Nanobody design against an ImpA family N-terminal domain protein

The target is a type VI secretion system ImpA family N-terminal domain-containing protein from Gammaproteobacteria.

Target sequence: MAGNTERLLKTGGDPRALADFTALRGELNKLAHPARPDVDWVRVEQLCLALFRQNGVELQTAVDFTLARTHTVGLAGLCEGLELLAGLVCHQWRGLWPPQTHARVALLASV

Starting nanobody, numbered sequentially rather than by an antibody scheme: QVQLVESGGGLVQAGGSLTLSCVASGRIGIILAMGWFRQAPGKEREFVAAIRWNDGRTNYADSVKGRFTISRDDAKNTVYLQMNSLKPEETAVYYCAAAGLLGYIDRAEDYKYWGQGTQVTVSS

Structure prediction before any mutation:
Amino acid sequence: MAGNTERLLKTGGDPRALADFTALRGELNKLAHPARPDVDWVRVEQLCLALFRQNGVELQTAVDFTLARTHTVGLAGLCEGLELLAGLVCHQWRGLWPPQTHARVALLASV
Amino acid sequence: QVQLVESGGGLVQAGGSLTLSCVASGRIGIILAMGWFRQAPGKEREFVAAIRWNDGRTNYADSVKGRFTISRDDAKNTVYLQMNSLKPEETAVYYCAAAGLLGYIDRAEDYKYWGQGTQVTVSS
Repeated sequence: MAGNTERLLKTGGDPRALADFTALRGELNKLAHPARPDVDWVRVEQLCLALFRQNGVELQTAVDFTLARTHTVGLAGLCEGLELLAGLVCHQWRGLWPPQTHARVALLASV
Repeated sequence: QVQLVESGGGLVQAGGSLTLSCVASGRIGIILAMGWFRQAPGKEREFVAAIRWNDGRTNYADSVKGRFTISRDDAKNTVYLQMNSLKPEETAVYYCAAAGLLGYIDRAEDYKYWGQGTQVTVSS
């Protein structure tokens, strides 16, 4: 048990006003495109990390990070992302963005 | 991969000062916090100080608070530990560490990247 504990990452709020979030959405929209253009997974990973640094961790970007790390590092990356998601669900669920339970569940199911 | 290289250790008399440096290289964009741990012979590694990258918040072990200062130079990817008023019981190998994504700033198990360590010896 820790007495005066700080987490390594703090949770963040709504990232939608941040330019890096707009860029992240733009890159990942390729997945829904009928022509299936190539996703730059290294760029996706870098945008996620930048958002964690400037905004803190929220569930949409944590899910995107998990997907990107899987593509850039393979199974070890998936494991790292799942550990992050489990930590958010088990220990930081209250106050997590997005605030709507249906949105949170949909994001987790996409993994 | 991230590599961490410590420097600045050495022999100093009690009451003296040292500055440790840690330079990070490689995929440094994945570093979200950096810190210092120390291990005296026959003892467990213990937390000394850390700095969180997203808001610059610092954290110190109670035993060093007021005497040690952690700081960073983002341009050089370097973290410093200024150690003042050193005590003989602070003799240890000092390790620089960089964080993964989860856990607590003062838990060694939550740091994924480690330097090789630098010896600090404080004589009485």

All structures and effects on binding here are computed predictions, not measurements.

Once Leu32Ile/Asp55Leu/Gly103Trp is introduced, the nanobody becomes a weaker predicted binder than the start, which remains the reference. Originally, Leu32 in CDR1 rests against target Leu9 and Arg53, Asp55 in CDR2 grazes target Lys10, and Gly103 in CDR3 forms a backbone hydrogen bond with target Leu8. The variant cannot be placed reliably. Tryptophan may crowd that backbone pairing, but the three effects cannot be separated.

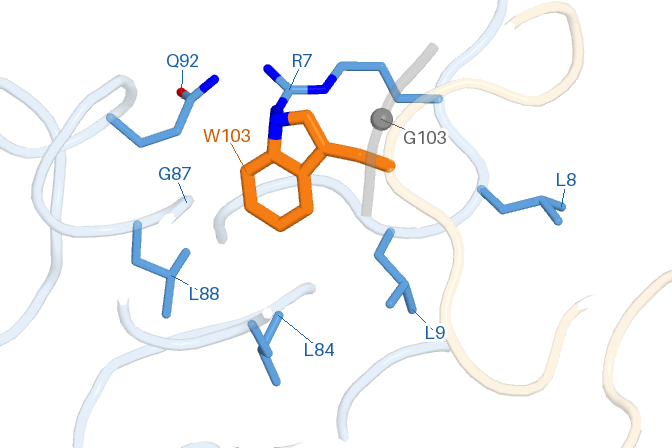
Gly103Trp near target Arg7, Leu8, Leu9 and Leu84, with the old side chain gray, the new one orange and target residues blue. Dashes in these pictures mark polar contacts in a single prediction; a bond that most other predictions lack is treated as absent in the text.

Relative to the reference, Ala99Pro is predicted to bind better, and it is carried forward. Both side chains at this CDR3 position touch target Leu8, but the pose shifts. Binder Leu32 and Ala33 now also reach that leucine, while Trp53 leaves target Arg53. Proline may stiffen the loop while keeping a nonpolar surface against the target.

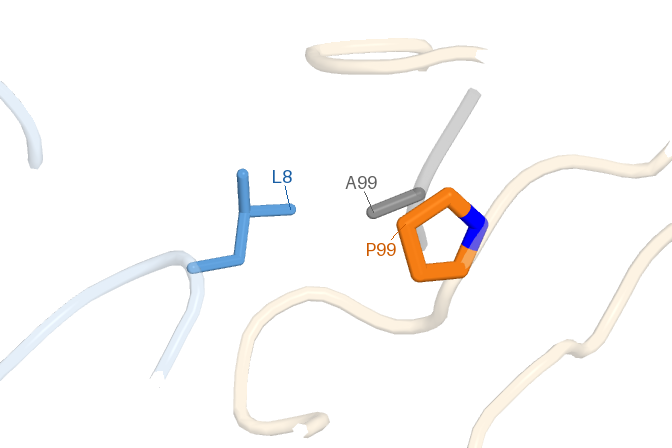
Ala99Pro beside target Leu8.

Versus the reference, the Arg57Leu/Pro99Trp variant is modelled as an equally good binder, and it is not kept. In CDR2, Leu57 trades a salt bridge with target Glu6 for simple contact. In a shifted pose, Trp99 lies against target Glu80 instead of Leu8, and binder Ile30 gains contacts with target Glu80 and Leu84, perhaps offsetting the losses.

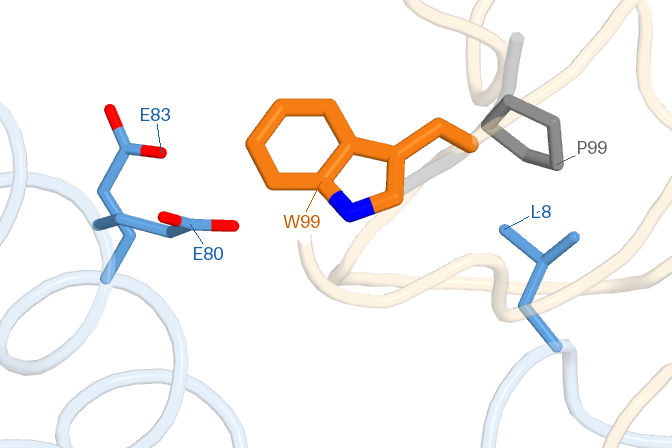
Pro99Trp with target Leu8, Glu80 and Glu83.

The Tyr113Met variant is predicted to bind the target about as well as the reference, which stays. Tyr113 in CDR3 hydrogen-bonds to target Glu80, whereas methionine has no hydroxyl and finds no lasting partner. That bond appears dispensable.

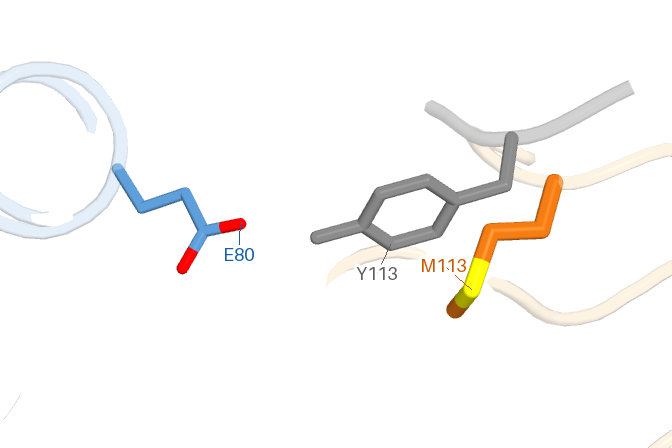
Tyr113Met near target Glu80.

With Ile30Val/Tyr104Leu in place, the binder is expected to match the reference, and neither mutation is kept. Ile30 in CDR1 contacts target Phe65 and Arg69, while the shorter valine only brushes target Leu49 in a shifted pose. In CDR3, Leu104 retains the tyrosine's contacts with target Thr5 and Arg7 but not Glu6, so the aromatic ring seems optional.

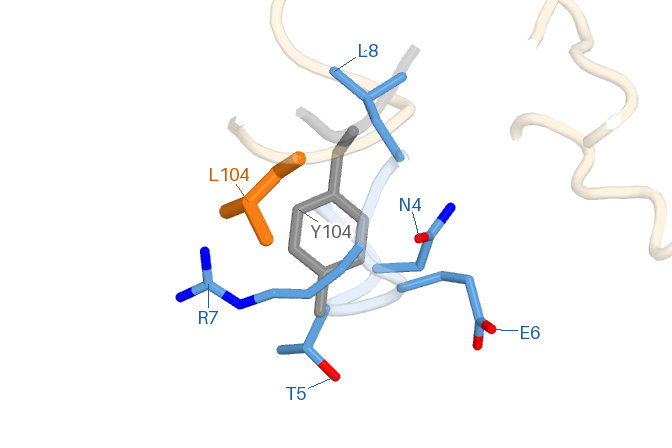
Tyr104Leu along target Asn4 to Leu8.

Variant Gly103Phe behaves in the prediction as a severely compromised binder and is dropped. Glycine's backbone bond to target Leu8 gives way to a complex with no dependable pose. This single mutation suggests that the close backbone approach leaves no room for a large ring, consistent with the earlier Trp103 variant.

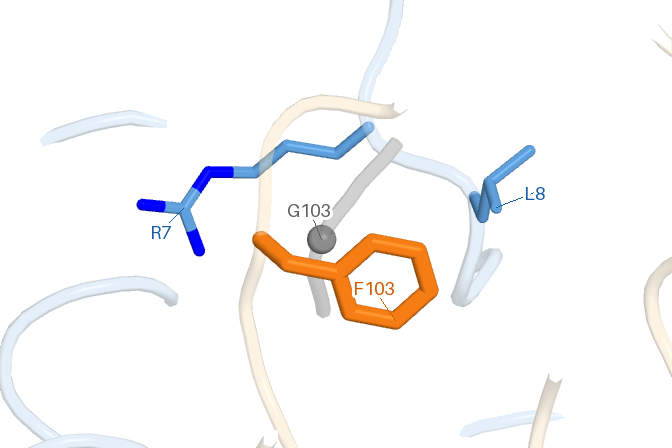
Gly103Phe beside target Arg7 and Leu8.

Once Leu101Asp is introduced, the nanobody is predicted to bind neither more tightly nor more weakly, and the reference stands. Leu101 in CDR3 sits among target Leu9, Phe65 and Leu84. A carboxylate suits that hydrophobic patch poorly, but the binder shifts and Asp101 meets target His91 instead, which may spare it the cost of burial.

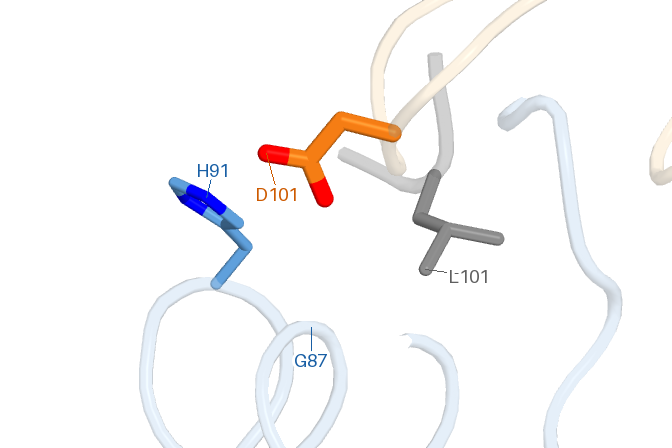
Leu101Asp with target Gly87 and His91, the old binder laid onto the new pose.

Relative to the reference, Leu101Val is expected to bind about the same and is not adopted. Of leucine's partners, the shorter valine keeps only target Leu84. The pose moves again, and new contacts from binder Arg52 and Asp55 to target Lys10 may compensate.

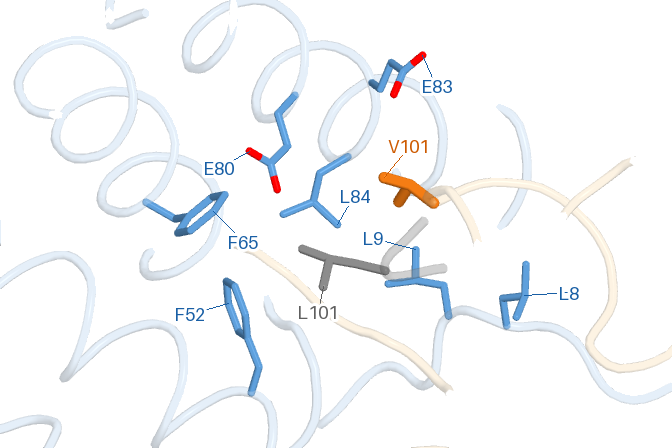
Leu101Val among target Leu9, Phe52, Phe65 and Leu84.

Versus the reference, the Ile28Thr/Gly29Leu variant is predicted to be the stronger binder, and both CDR1 mutations are carried forward. Neither residue at 28 holds a steady contact. Gly29 only skims target Leu49, whereas leucine lies against both Leu49 and Glu45 on that helix. Binder Arg52 and Ile105 also regain hydrogen bonds to the backbone of target Arg7 and Glu6, respectively. Added nonpolar contact is a plausible cause, though neither mutation is tested alone.

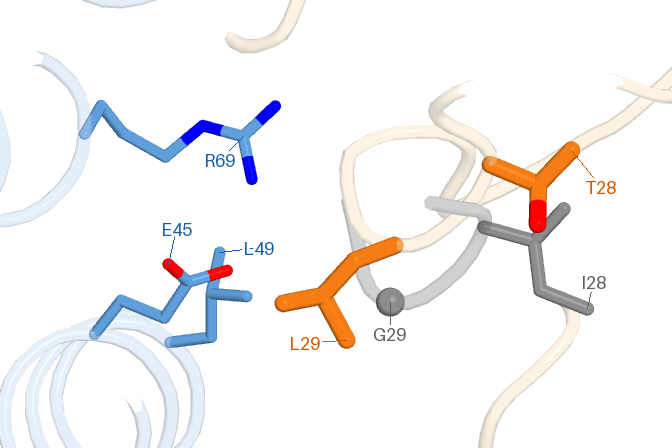
Ile28Thr/Gly29Leu near target Glu45, Leu49 and Arg69.

The Arg52Lys variant is computed to bind about equally well, leaving the reference unchanged. Arg52 in CDR2 forms a salt bridge with target Glu6 and hydrogen-bonds to the backbone of target Arg7 and Leu8. Lysine keeps only the salt bridge, suggesting that the positive charge is enough here.

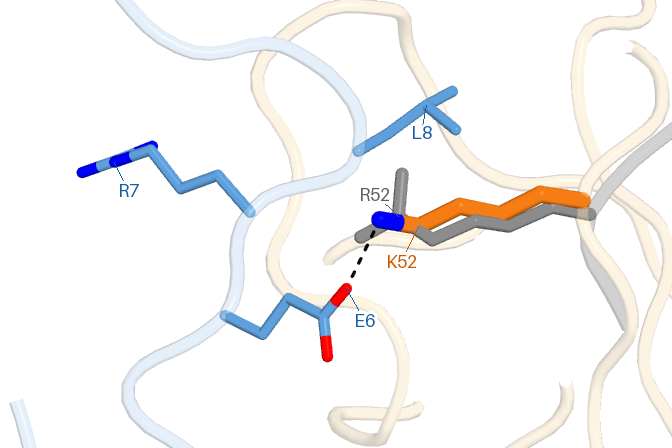
Arg52Lys with target Glu6, Arg7 and Leu8.

With Asn54Ser/Gly100Tyr/Ile105His in place, the binder is predicted to outperform the reference and replaces it. In CDR2, Ser54 exchanges asparagine's contact with target Arg53 for light touches around it. In CDR3, Tyr100 reaches target Glu80 and hydrogen-bonds to it, where glycine only grazed target Leu8. His105 preserves the backbone pairing with target Glu6, adds hydrogen bonds to the backbone of target Asn4 and Glu6, and lies along target Thr5 and Leu8. The pose also shifts, bringing the CDR1 backbone to target Arg53, and no single mutation can take the credit.

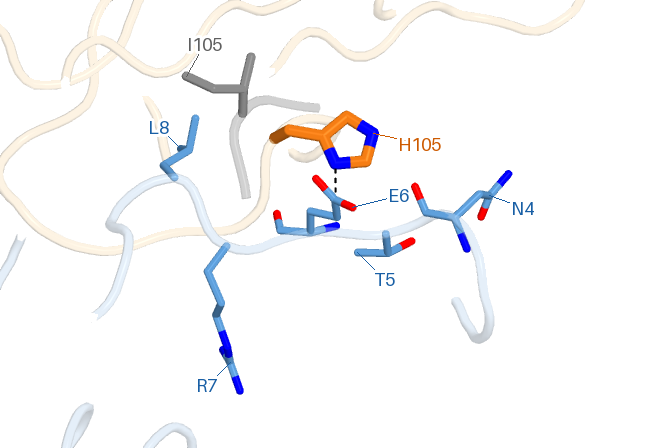
Ile105His along target Asn4 to Leu8.

Variant Leu29Gly/Arg57Tyr is modelled as a compromised binder and is set aside. Glycine gives up leucine's fit against target Gln46 and Leu49, and Tyr57 touches target Glu6 without arginine's salt bridge. Binder His105 also loses target Asn4 and Thr5. Removing the leucine may be the cost, but the tyrosine could contribute.

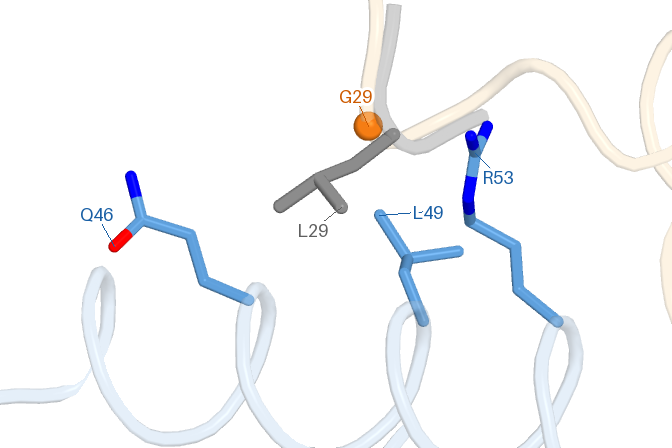
Leu29Gly near target Gln46, Leu49 and Arg53.

Once Leu32Phe/Leu101Met/Arg107Ser is introduced, predicted binding becomes far weaker, and the reference is retained. In the reference, Leu32 contacts target Leu9, Phe52 and Arg53, Leu101 contacts target Phe52, Phe65 and Leu84, and Arg107 in CDR3 merely brushes target Met1. The variant has no trustworthy placement. Reshaping both leucines may spoil their fit around target Phe52, although the cause is not isolated.

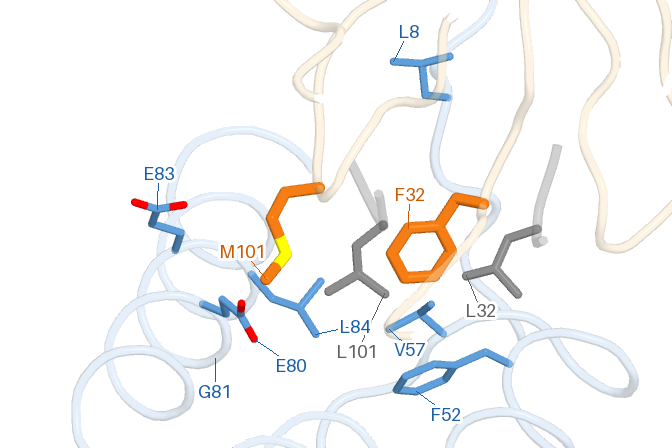
Leu32Phe/Leu101Met among target Leu8, Phe52, Glu80 and Leu84.

Relative to the reference, Leu101Ala is predicted to bind far worse and is discarded. Alanine is likely too short to cover target Phe52, Phe65 and Leu84, and no reliable pose emerges. Aspartate and valine were tolerated in an earlier reference that shifted to accommodate them, so dependence on this leucine may vary with the surrounding design.

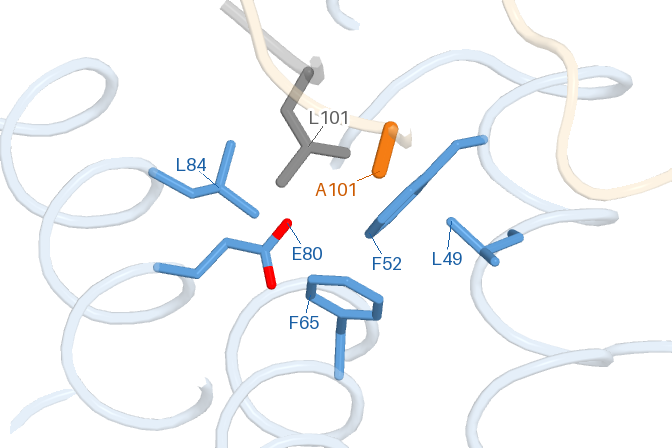
Leu101Ala facing target Phe52, Phe65 and Leu84.

Versus the reference, the Arg57Ser variant is expected to be the stronger binder, and it becomes the reference. Serine gives up the salt bridge to target Glu6 and makes no lasting contact. However, binder Arg52 now pairs with that glutamate, Asp55 forms a salt bridge with target Lys10, and Leu29 reaches target Ala50. A small residue may let its neighbours settle better. Arg52 also takes over in the Tyr57 variant of the earlier step, so that exchange alone does not guarantee a gain.

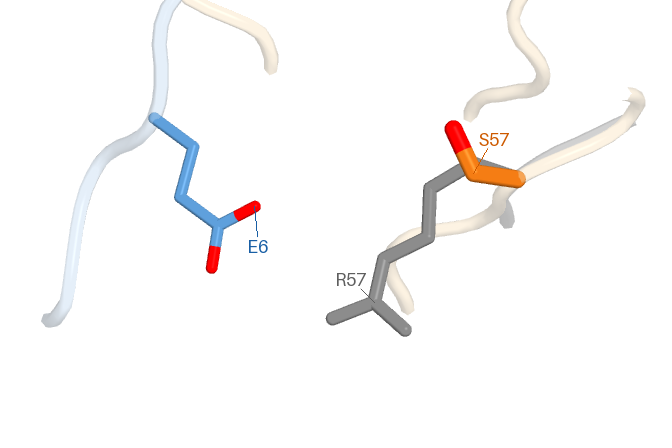
Arg57Ser near target Glu6.

The Leu29Ile/Trp53Asp variant is predicted to bind much worse, and the reference holds. Leu29 lies against target Gln46, Leu49 and Ala50, and Trp53 in CDR2 against target Arg53, while the variant cannot be positioned with confidence. Isoleucine's earlier branching may fit the helix poorly, or aspartate may fail to replace the broad ring despite its complementary charge.

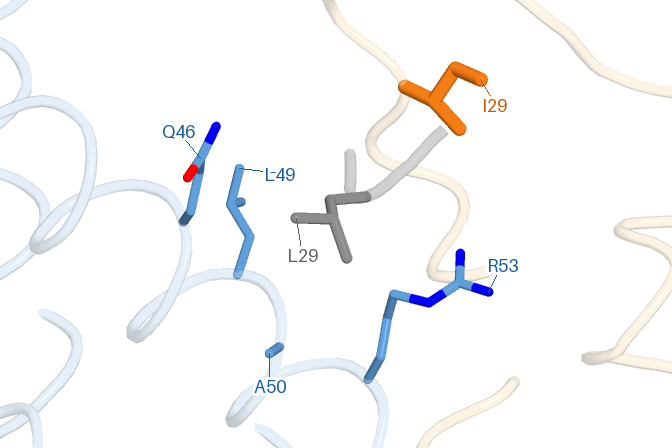
Leu29Ile with target Gln46, Leu49, Ala50 and Arg53, the variant laid onto the earlier design's pose.

The best design carries Ile28Thr/Gly29Leu/Asn54Ser/Arg57Ser/Ala99Pro/Gly100Tyr/Ile105His. It is predicted to bind far better than the start, with a confidently modelled interface.

Final sequence: QVQLVESGGGLVQAGGSLTLSCVASGRTLIILAMGWFRQAPGKEREFVAAIRWSDGSTNYADSVKGRFTISRDDAKNTVYLQMNSLKPEETAVYYCAAPYLLGYHDRAEDYKYWGQGTQVTVSS

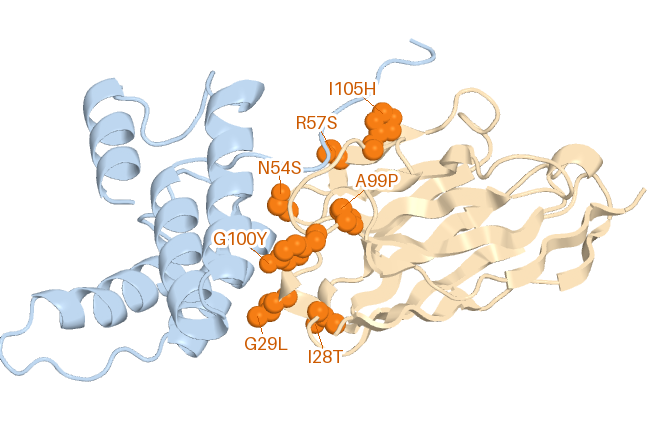
The final complex, with the target pale blue, the binder pale orange and side chains that differ from the start as orange spheres.

The predictions favor a binder that follows the target's N-terminal loop, from Thr5 to Lys10, while covering the neighbouring helices. Along the loop, they favor glycine at binder position 103 and histidine at 105 for backbone pairing, and proline at 99 against target Leu8. In CDR2, they favor a positive residue at 52 for target Glu6, aspartate at 55 for target Lys10, and a small serine at 57.

On the helices, the favored design places Leu29 against target Leu49, Leu32 against target Phe52, Leu101 and Leu102 against target Phe65 and Leu84, and Tyr100 at target Glu80. Target Arg53 is held by binder Trp53, the CDR1 backbone and framework residues Asp74 and Asn77. Several of these preferences rest on combined mutations or modelled contacts alone. The clearest things to avoid are a bulky ring at binder position 103 and, in the later pose, alanine at 101. Combinations that replace Leu29, Leu32 or Trp53 are also predicted to weaken binding.